# Mutations at the interface between a minibinder and a MerR-type protein

The surface covered by the binder is a largely helical face of an HTH merR-type domain-containing protein from Streptomycetaceae, where aromatic and aliphatic side chains lie among charged ones. The binder has 67 residues and meets this face with its second and third helices. All structures and effects on binding described here come from computation, not experiment.

Target sequence: MATPVRAQAGLRSCAEVFNHPVGDADRTARHTISEVAAASGLTAHTLRWYERIGLLDPVDRAVGGQRRYSDGDLHRLAFLGRLRLTGMSVADMLKYVDMVRRGEQTYVERRHLLEAQREEVRQRIVDLQATLAVLDHKIDLYAGMIADAAGAPAQCQYYRAEEEQSA

Starting binder sequence: MTLEELKEIINSQAITSSEAELFEILDEFADDSDDEDEIDEAFDHFFPVMDFLHKHKPKLILQLLLQ

Predicted starting complex, target first:
């Protein structure tokens, strides 16, 4: 065992992801939209849209009208980004944010939402594995066609001619 | 580019292009527009289409390969 197994990049324990309470975050609105875009990896347009659809709470404005984000807004964006990495739809992210706003009484509902997302991820893995199998089959067909074109002995040419070889 | 043209590009390229590639087109549209309602409508269209495809794209690709 020459090399210790490195923790996978970007992974956090469930306790770290779900024990960062949004309601306890500093609510002082001081970050500019440019600072938040840089920190979150989202564009300014996406941030405005997140506010409009309700993923963020209404964002405070400075005297000049510019948006100012709180540390709580940043923590919510980081959490939403992790949910998005699982392939969670924006609609489901909205449900999750609503559950968080309603407080601890929704912990069971949050678990159910994440369980459903887990099953969606499992199904996508199954579908990708099926796609891989079809590609392998088509690759084998073309390997046979290449061998036939190069004059290699054919085992059963009329079998091959009747299959999907002229696609 | 008009909003309708953007929606057509998103819909027609959704299976063949990555979300990141289509998002660049969306972001350029938003940068060029001075109409916030139009920008909101573009985003309202983009993300549900991408979410639908993320869920179903492996199956749709499989069906195309089996033809």
């Amino acid at each position: 065992m020459a090399t210790p197994v490195r923790a996978q990049a970007g992974l956090r324990s469930c306790a770290e992801v779900f024990n960062h309470p949004v309601g306890d975050a500093d609510r002082t609105a001081r970050h500019t939209i440019s600072e938040v875009a840089a920190a979150s990896g989202l564009t300014a347009h996406t941030l405005r849209w997140y506010e409009r659809i309700g993923l963020l709470d209404p964002v405070d404005r400075a005297v000049g009208g510019q948006r100012r984000y709180s540390d709580g807004d940043l923590h919510r964006l980081a959490f939403l980004g992790r949910l998005r990495l699982t392939g969670m739809s924006v609609a489901d992210m909205l449900k999750y944010v609503d559950m968080v706003r309603r407080g601890e009484q929704t912990y069971v509902e949050r678990r159910h939402l994440l369980e459903a997302q887990r099953e969606e991820v499992r199904q996508r893995i199954v579908d990708l594995q099926a796609t891989l199998a079809v590609l392998d089959h088509k690759i084998d067909l073309y390997a046979g066609m290449i061998a036939d074109a190069a004059g290699a002995p054919a085992q059963c040419q009329y079998y091959r001619a009747e299959e999907e070889q002229s696609a | 580019m008009t909003l309708e043209e953007l929606k057509e590009i998103i819909n027609s390229q959704a299976i063949t292009s990555s979300e990141a590639e289509l998002f660049e087109i969306l972001d350029e549209f938003a940068d060029d527009s001075d109409d916030e309602d139009e920008i909101d409508e573009a985003f309202d269209h983009f993300f549900p289409v991408m979410d639908f495809l993320h869920k179903h794209k492996p199956k749709l690709i499989l069906q195309l390969l089996l033809q």

Binder helix 2 lies against target T43 and H45. Helix 3 runs from target W49 and R52, past R84 and V90, to the helix bearing E120, R124 and A130. Every mutation is in the binder, and each variant is built on, and compared with, the best design so far.

## The surface around target W49

Following F47W, the complex is predicted to show impaired binding. Binder F47 rests against target W49 and V90, and tryptophan keeps these partners while also reaching target R84. The added contact brings no benefit, perhaps because the larger ring fits this space less well.

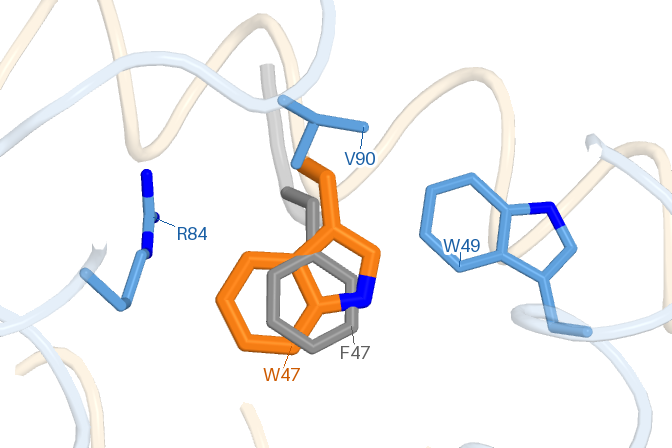
F47W beside target W49, R84 and V90, with the old side chain in gray, the new one in orange and target residues in blue. Only one of the repeated predictions is pictured each time, with dashes for its possible hydrogen bonds; the text goes by what most predictions agree on, which may be fewer bonds.

Carrying D27R and D44E, the binder is expected to attach less firmly. In helix 2, arginine settles against target T43, which D27 only grazes. In helix 3, D44 donates its carboxylate to a hydrogen bond with target W49 and a salt bridge with target R52, whereas the longer glutamate merely leans on W49. Binder E36 pairs with R52 instead. The lost bonds are a plausible cause, although the two mutations are not separated.

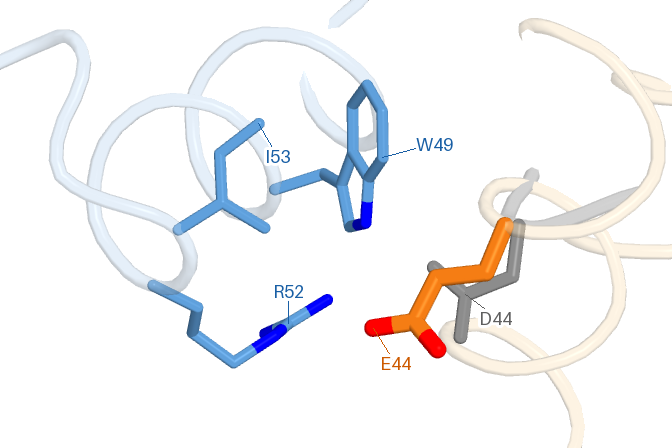
D44E with target W49, R52 and I53.

## Target R124 and T43

Given H54N, the model would expect improved binding. Histidine in helix 3 lies against target G87 and R124 and hydrogen-bonds to the arginine, while the smaller asparagine hardly reaches R124. Farther along, binder L65 comes to rest on target T131. The local contacts do not explain the gain, though a smaller residue may let the helix seat differently. H54N is carried forward.

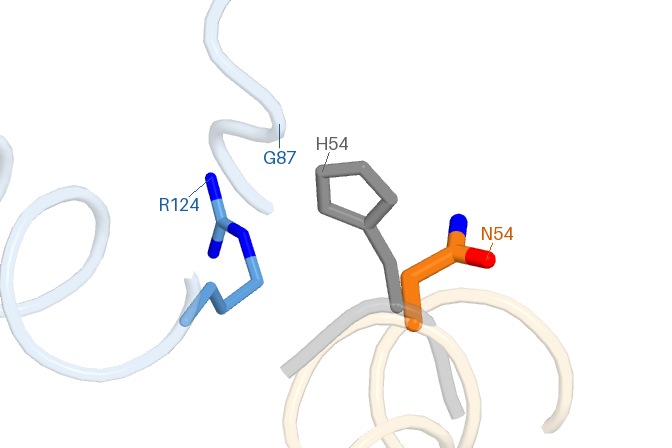
H54N with target G87 and R124.

Following F23M and K57R, predicted binding is essentially unchanged. Methionine covers target T43 as phenylalanine does, suggesting that either hydrophobic side chain can serve. Neither lysine nor arginine at binder position 57 makes a lasting contact with the target. The mutations are not retained.

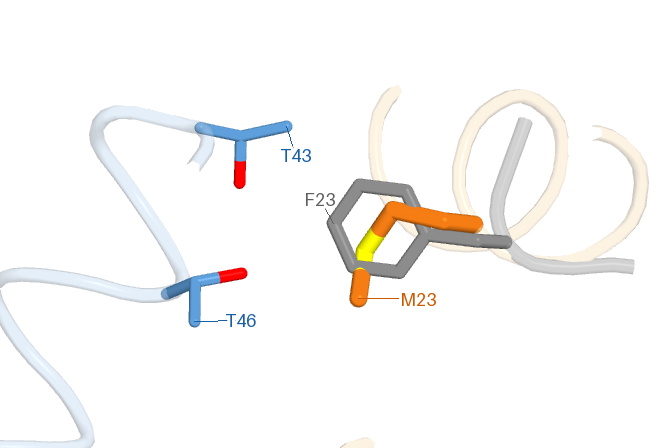
F23M with target T43 and T46.

## Target H45 to R52

Carrying D44A, the binder is predicted to hold the target less firmly. Alanine forms neither the hydrogen bond to target W49 nor the salt bridge to target R52, and only brushes the tryptophan. Binder D37 picks up R52, apparently without making good the loss. This single mutation supports a direct role for the aspartate.

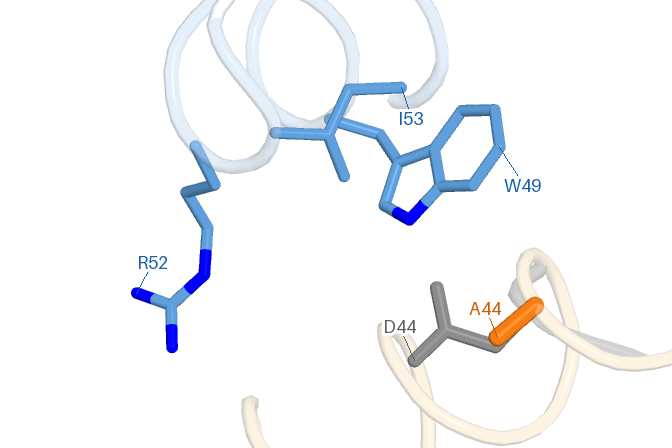
D44A with target W49, R52 and I53.

Given D40F, the model anticipates stronger binding. The aspartate, one turn before binder D44, contacts target R52 and forms a salt bridge with it. Phenylalanine gives up that pairing but spreads across target R48, W49 and R52. An aromatic ring can lie against both an indole and the long side chains of arginines, and this broader coverage probably outweighs the lost charge. D40F joins H54N in the best design so far.

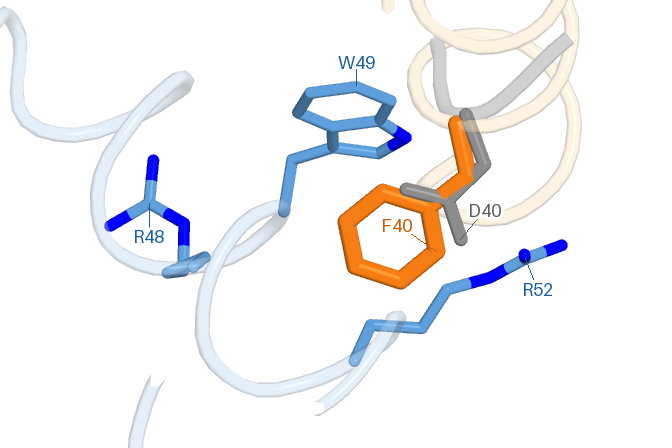
D40F with target R48, W49 and R52.

Following D44A and L66V, the modelled complex shows impaired binding. Near the binder's C-terminus, valine makes closer contact with target V134 than leucine does. Alanine again forfeits the bonds to target W49 and R52, and binder D37 again pairs with the arginine. The result resembles D44A alone, so neither V66 nor the presence of F40 appears to make the aspartate dispensable.

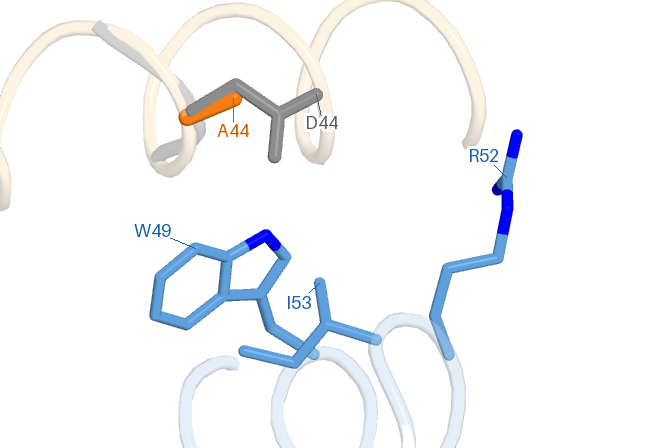
D44A with target W49, R52 and I53.

Carrying D31T, the binder is expected to attach with about equal firmness. D31 in helix 2 hydrogen-bonds to target H45, which threonine scarcely contacts. That bond therefore seems to contribute little in this setting. The best design so far keeps D31.

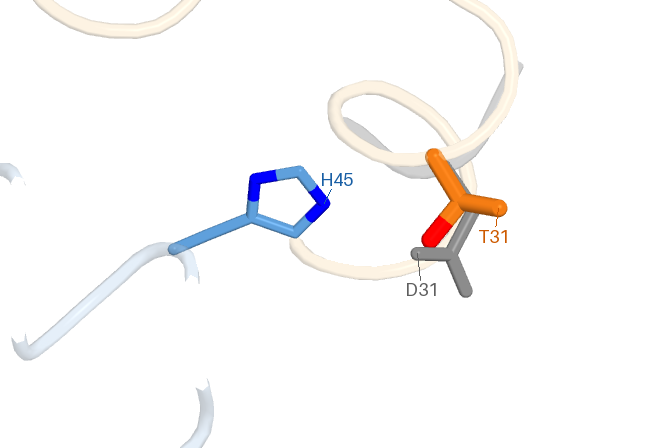
D31T with target H45.

Given F43I and F47W, the model would expect greatly diminished binding. The variant cannot be placed reliably on the target, so its contacts are unknown. Before mutation, binder F43 covers target H45, T46 and W49, and F47, a turn away, covers target W49, R84 and V90. Exchanging one ring for a branched side chain while enlarging the other may disrupt this shared hydrophobic surface. F47W is unfavorable alone, but the share due to F43I is not isolated.

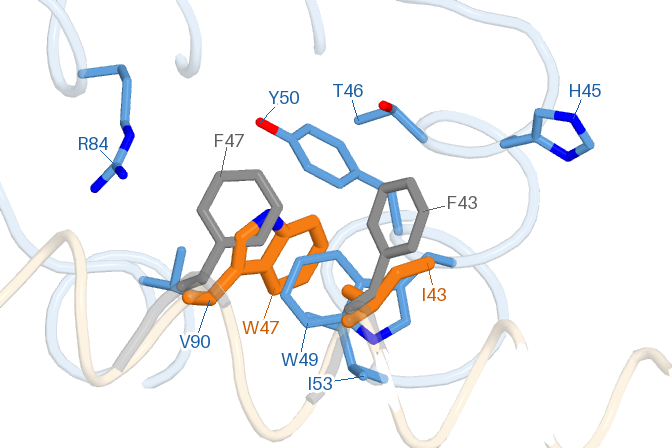
F43I and F47W laid onto the earlier design's pose, with target H45, T46, W49, R84 and V90 among the residues drawn.

## The flanks of the site

Following F23S, the complex is computed to bind more weakly. Serine loses the contact that phenylalanine makes with target T43. At the other flank, binder P58 leaves target R124 and binder K55 settles against target E120. Together with the tolerance of methionine, this suggests that position 23 needs hydrophobic bulk, though not necessarily a ring.

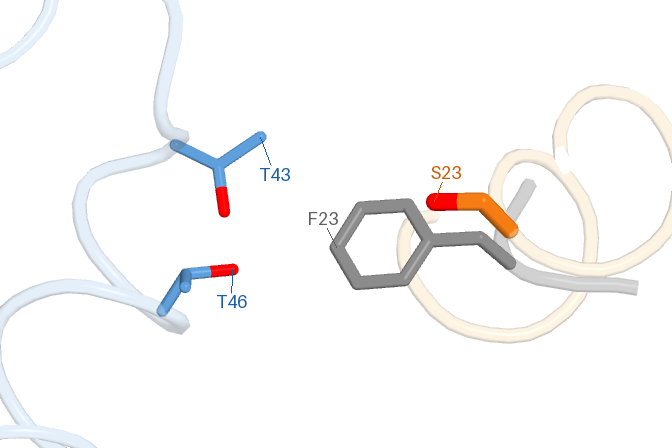
F23S with target T43 and T46.

Carrying D44E and P58E, the binder is predicted to attach less firmly. Glutamate at position 58 extends the proline's contact with target R124 to target D127 and L128, but gains no salt bridge and brings negative charge near D127. Glutamate at position 44 once more rests on target W49 without the aspartate's polar bonds. Either mutation could contribute.

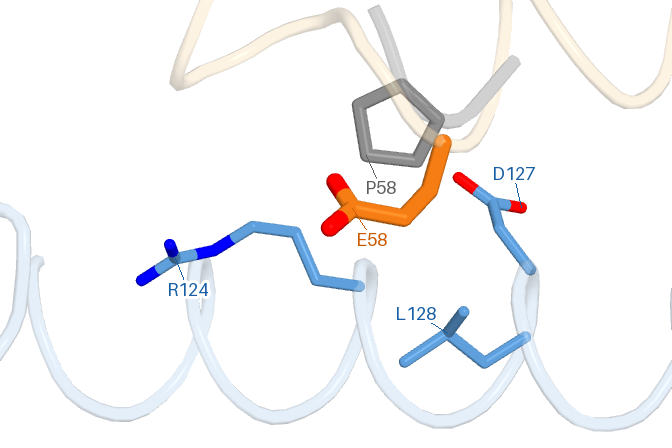
P58E with target R124, D127 and L128.

Given A30Q, the model expects a large loss of binding. Alanine in helix 2 sits against target H45. Glutamine keeps that contact and adds a hydrogen bond to target T43, while binder I39 meets H45 and binder D31 loses its bond to it. Since D31T sheds that bond at little predicted cost, crowding by the larger side chain is the likelier explanation.

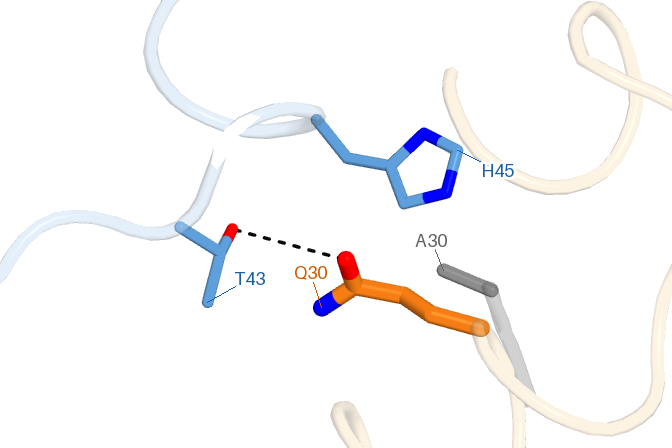
A30Q with target T43 and H45.

Following D44A and L62R, predicted binding is impaired. Late in helix 3, leucine touches target A130, whereas arginine also reaches target T131 and V134 and hydrogen-bonds to the backbone of target D127. Other contacts rearrange: binder F40 trades target R48 for I53, and binder L65 leaves T131. Alanine again lacks the bonds to target W49 and R52. D44A is unfavorable alone, so the effect of L62R remains unresolved.

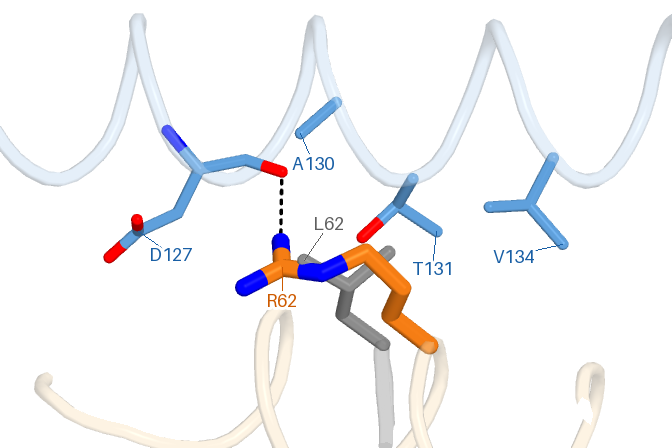
L62R with target D127, A130, T131 and V134.

Carrying F40L and P58N, the binder is expected to attach far less firmly. Leucine retains target W49 and R52 but misses R48, which the phenylalanine ring covers. Asparagine at position 58 contacts target L128 in place of R124, and binder L65 loses target T131. Reduced coverage at position 40 and a shift near the binder's C-terminus may both play a part.

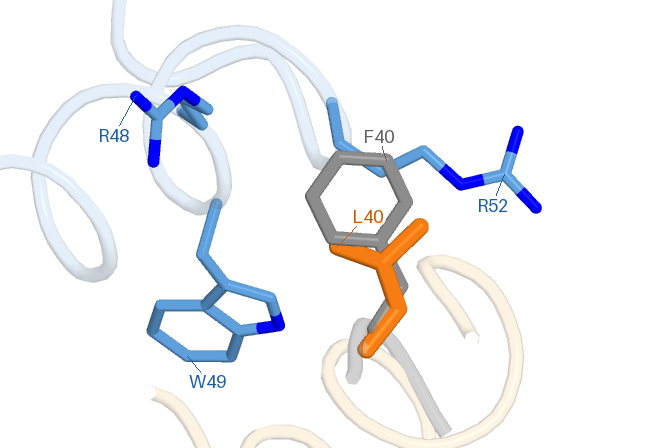
F40L with target R48, W49 and R52.

## Polar contacts along helices 2 and 3

Given D27E and L65K, the model would expect improved binding. D27 only skims target T43 and H45, while the longer glutamate lies against both and hydrogen-bonds to T43. Lysine at position 65 gives up leucine's contact with target T131 and a backbone hydrogen bond to target K138, remaining loosely near target V134, L135 and K138. Binder P58 also leaves target R124. The glutamate's reach offers a plausible explanation, but neither mutation is tested alone. Both are carried forward.

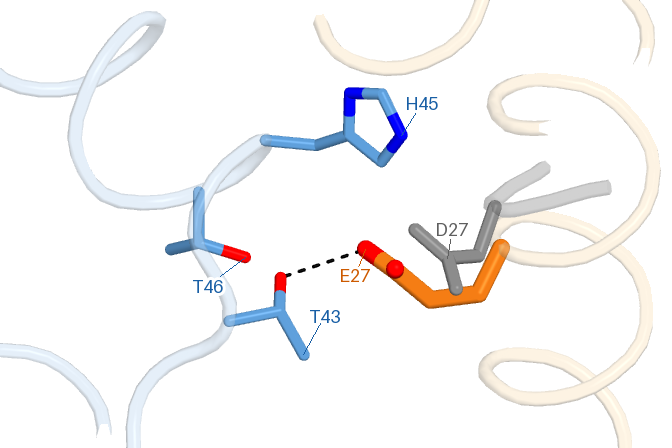
D27E with target T43, H45 and T46.

Following D31E and F40D, the complex is predicted to show severely impaired binding. Glutamate at position 31 loses the hydrogen bond to target H45. Aspartate at position 40 recovers its salt bridge with target R52 but uncovers target R48 and W49, and binder K55 loses its salt bridge with target E120. The single mutations D40F and D31T point to removal of the ring as a likely cause, although D31E may add to it.

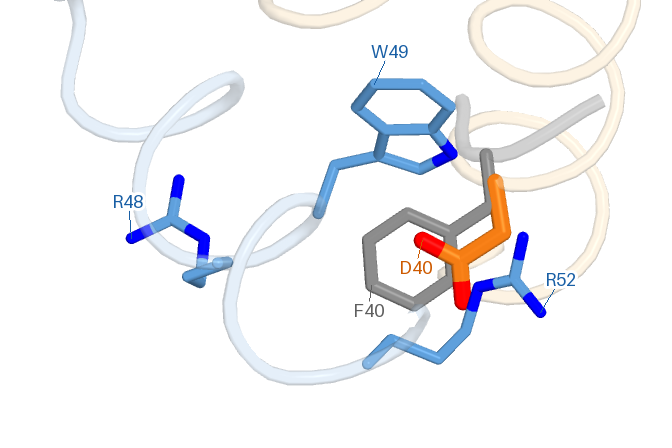
F40D with target R48, W49 and R52.

Carrying A30N and N54D, the binder is expected to hold much less firmly. Aspartate at position 54 forms a salt bridge with target R124, which asparagine hardly touches. Asparagine at position 30 stays against target H45 but is bulkier than alanine. The result echoes A30Q and is consistent with crowding, while leaving the value of the new salt bridge unknown.

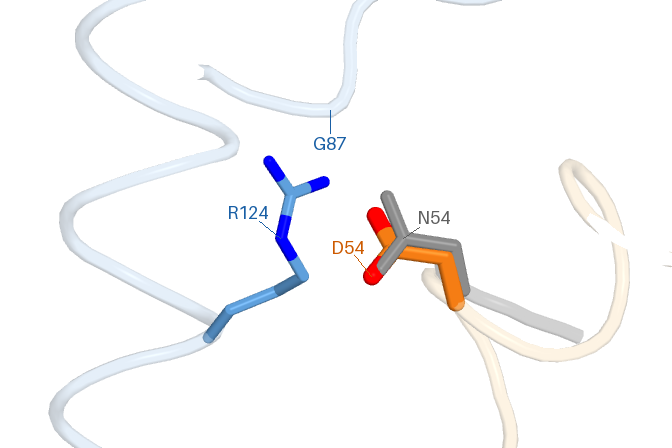
N54D with target G87 and R124.

## The interface as a whole

The best design overall carries D27E, D40F, H54N and L65K. It is predicted to bind far better than the starting design, with a confidently modelled interface.

Final binder sequence: MTLEELKEIINSQAITSSEAELFEILEEFADDSDDEDEIFEAFDHFFPVMDFLNKHKPKLILQLKLQ

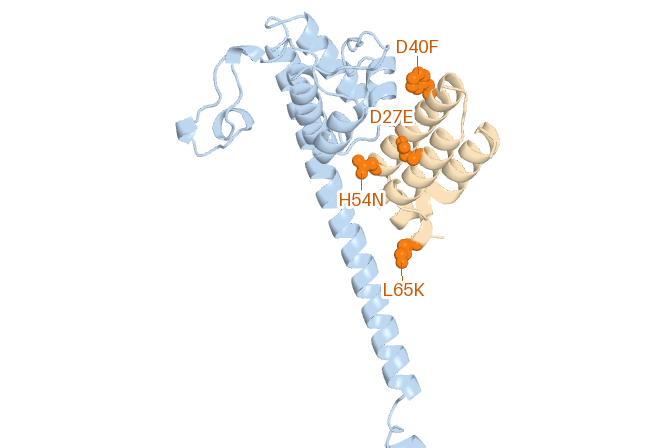
The final complex, with the target in pale blue, the binder in pale orange and side chains that differ from the start as orange spheres.

The predictions favor an aromatic surface around target W49, formed by binder F40, F43 and F47, with a short acidic side chain at position 44 bonding to target W49 and R52. Against target T43 and H45, they favor a bulky hydrophobic residue at binder position 23 and a small alanine at 30, while position 31 tolerates threonine. Asparagine is preferred to histidine at 54, and glutamate at 27 with lysine at 65 is favorable as a pair. Binder D51 and K55, never mutated, form salt bridges with target R84 and E120, and binder P58 and L62 rest on target D127 and A130.

The predictions argue against enlarging binder positions 30 or 47, shrinking 23 to serine, removing the ring at 40, or replacing D44 with alanine or glutamate. On this target, an added hydrogen bond or salt bridge does not by itself signal better predicted binding, and a close fit around target H45 and W49 appears to matter more.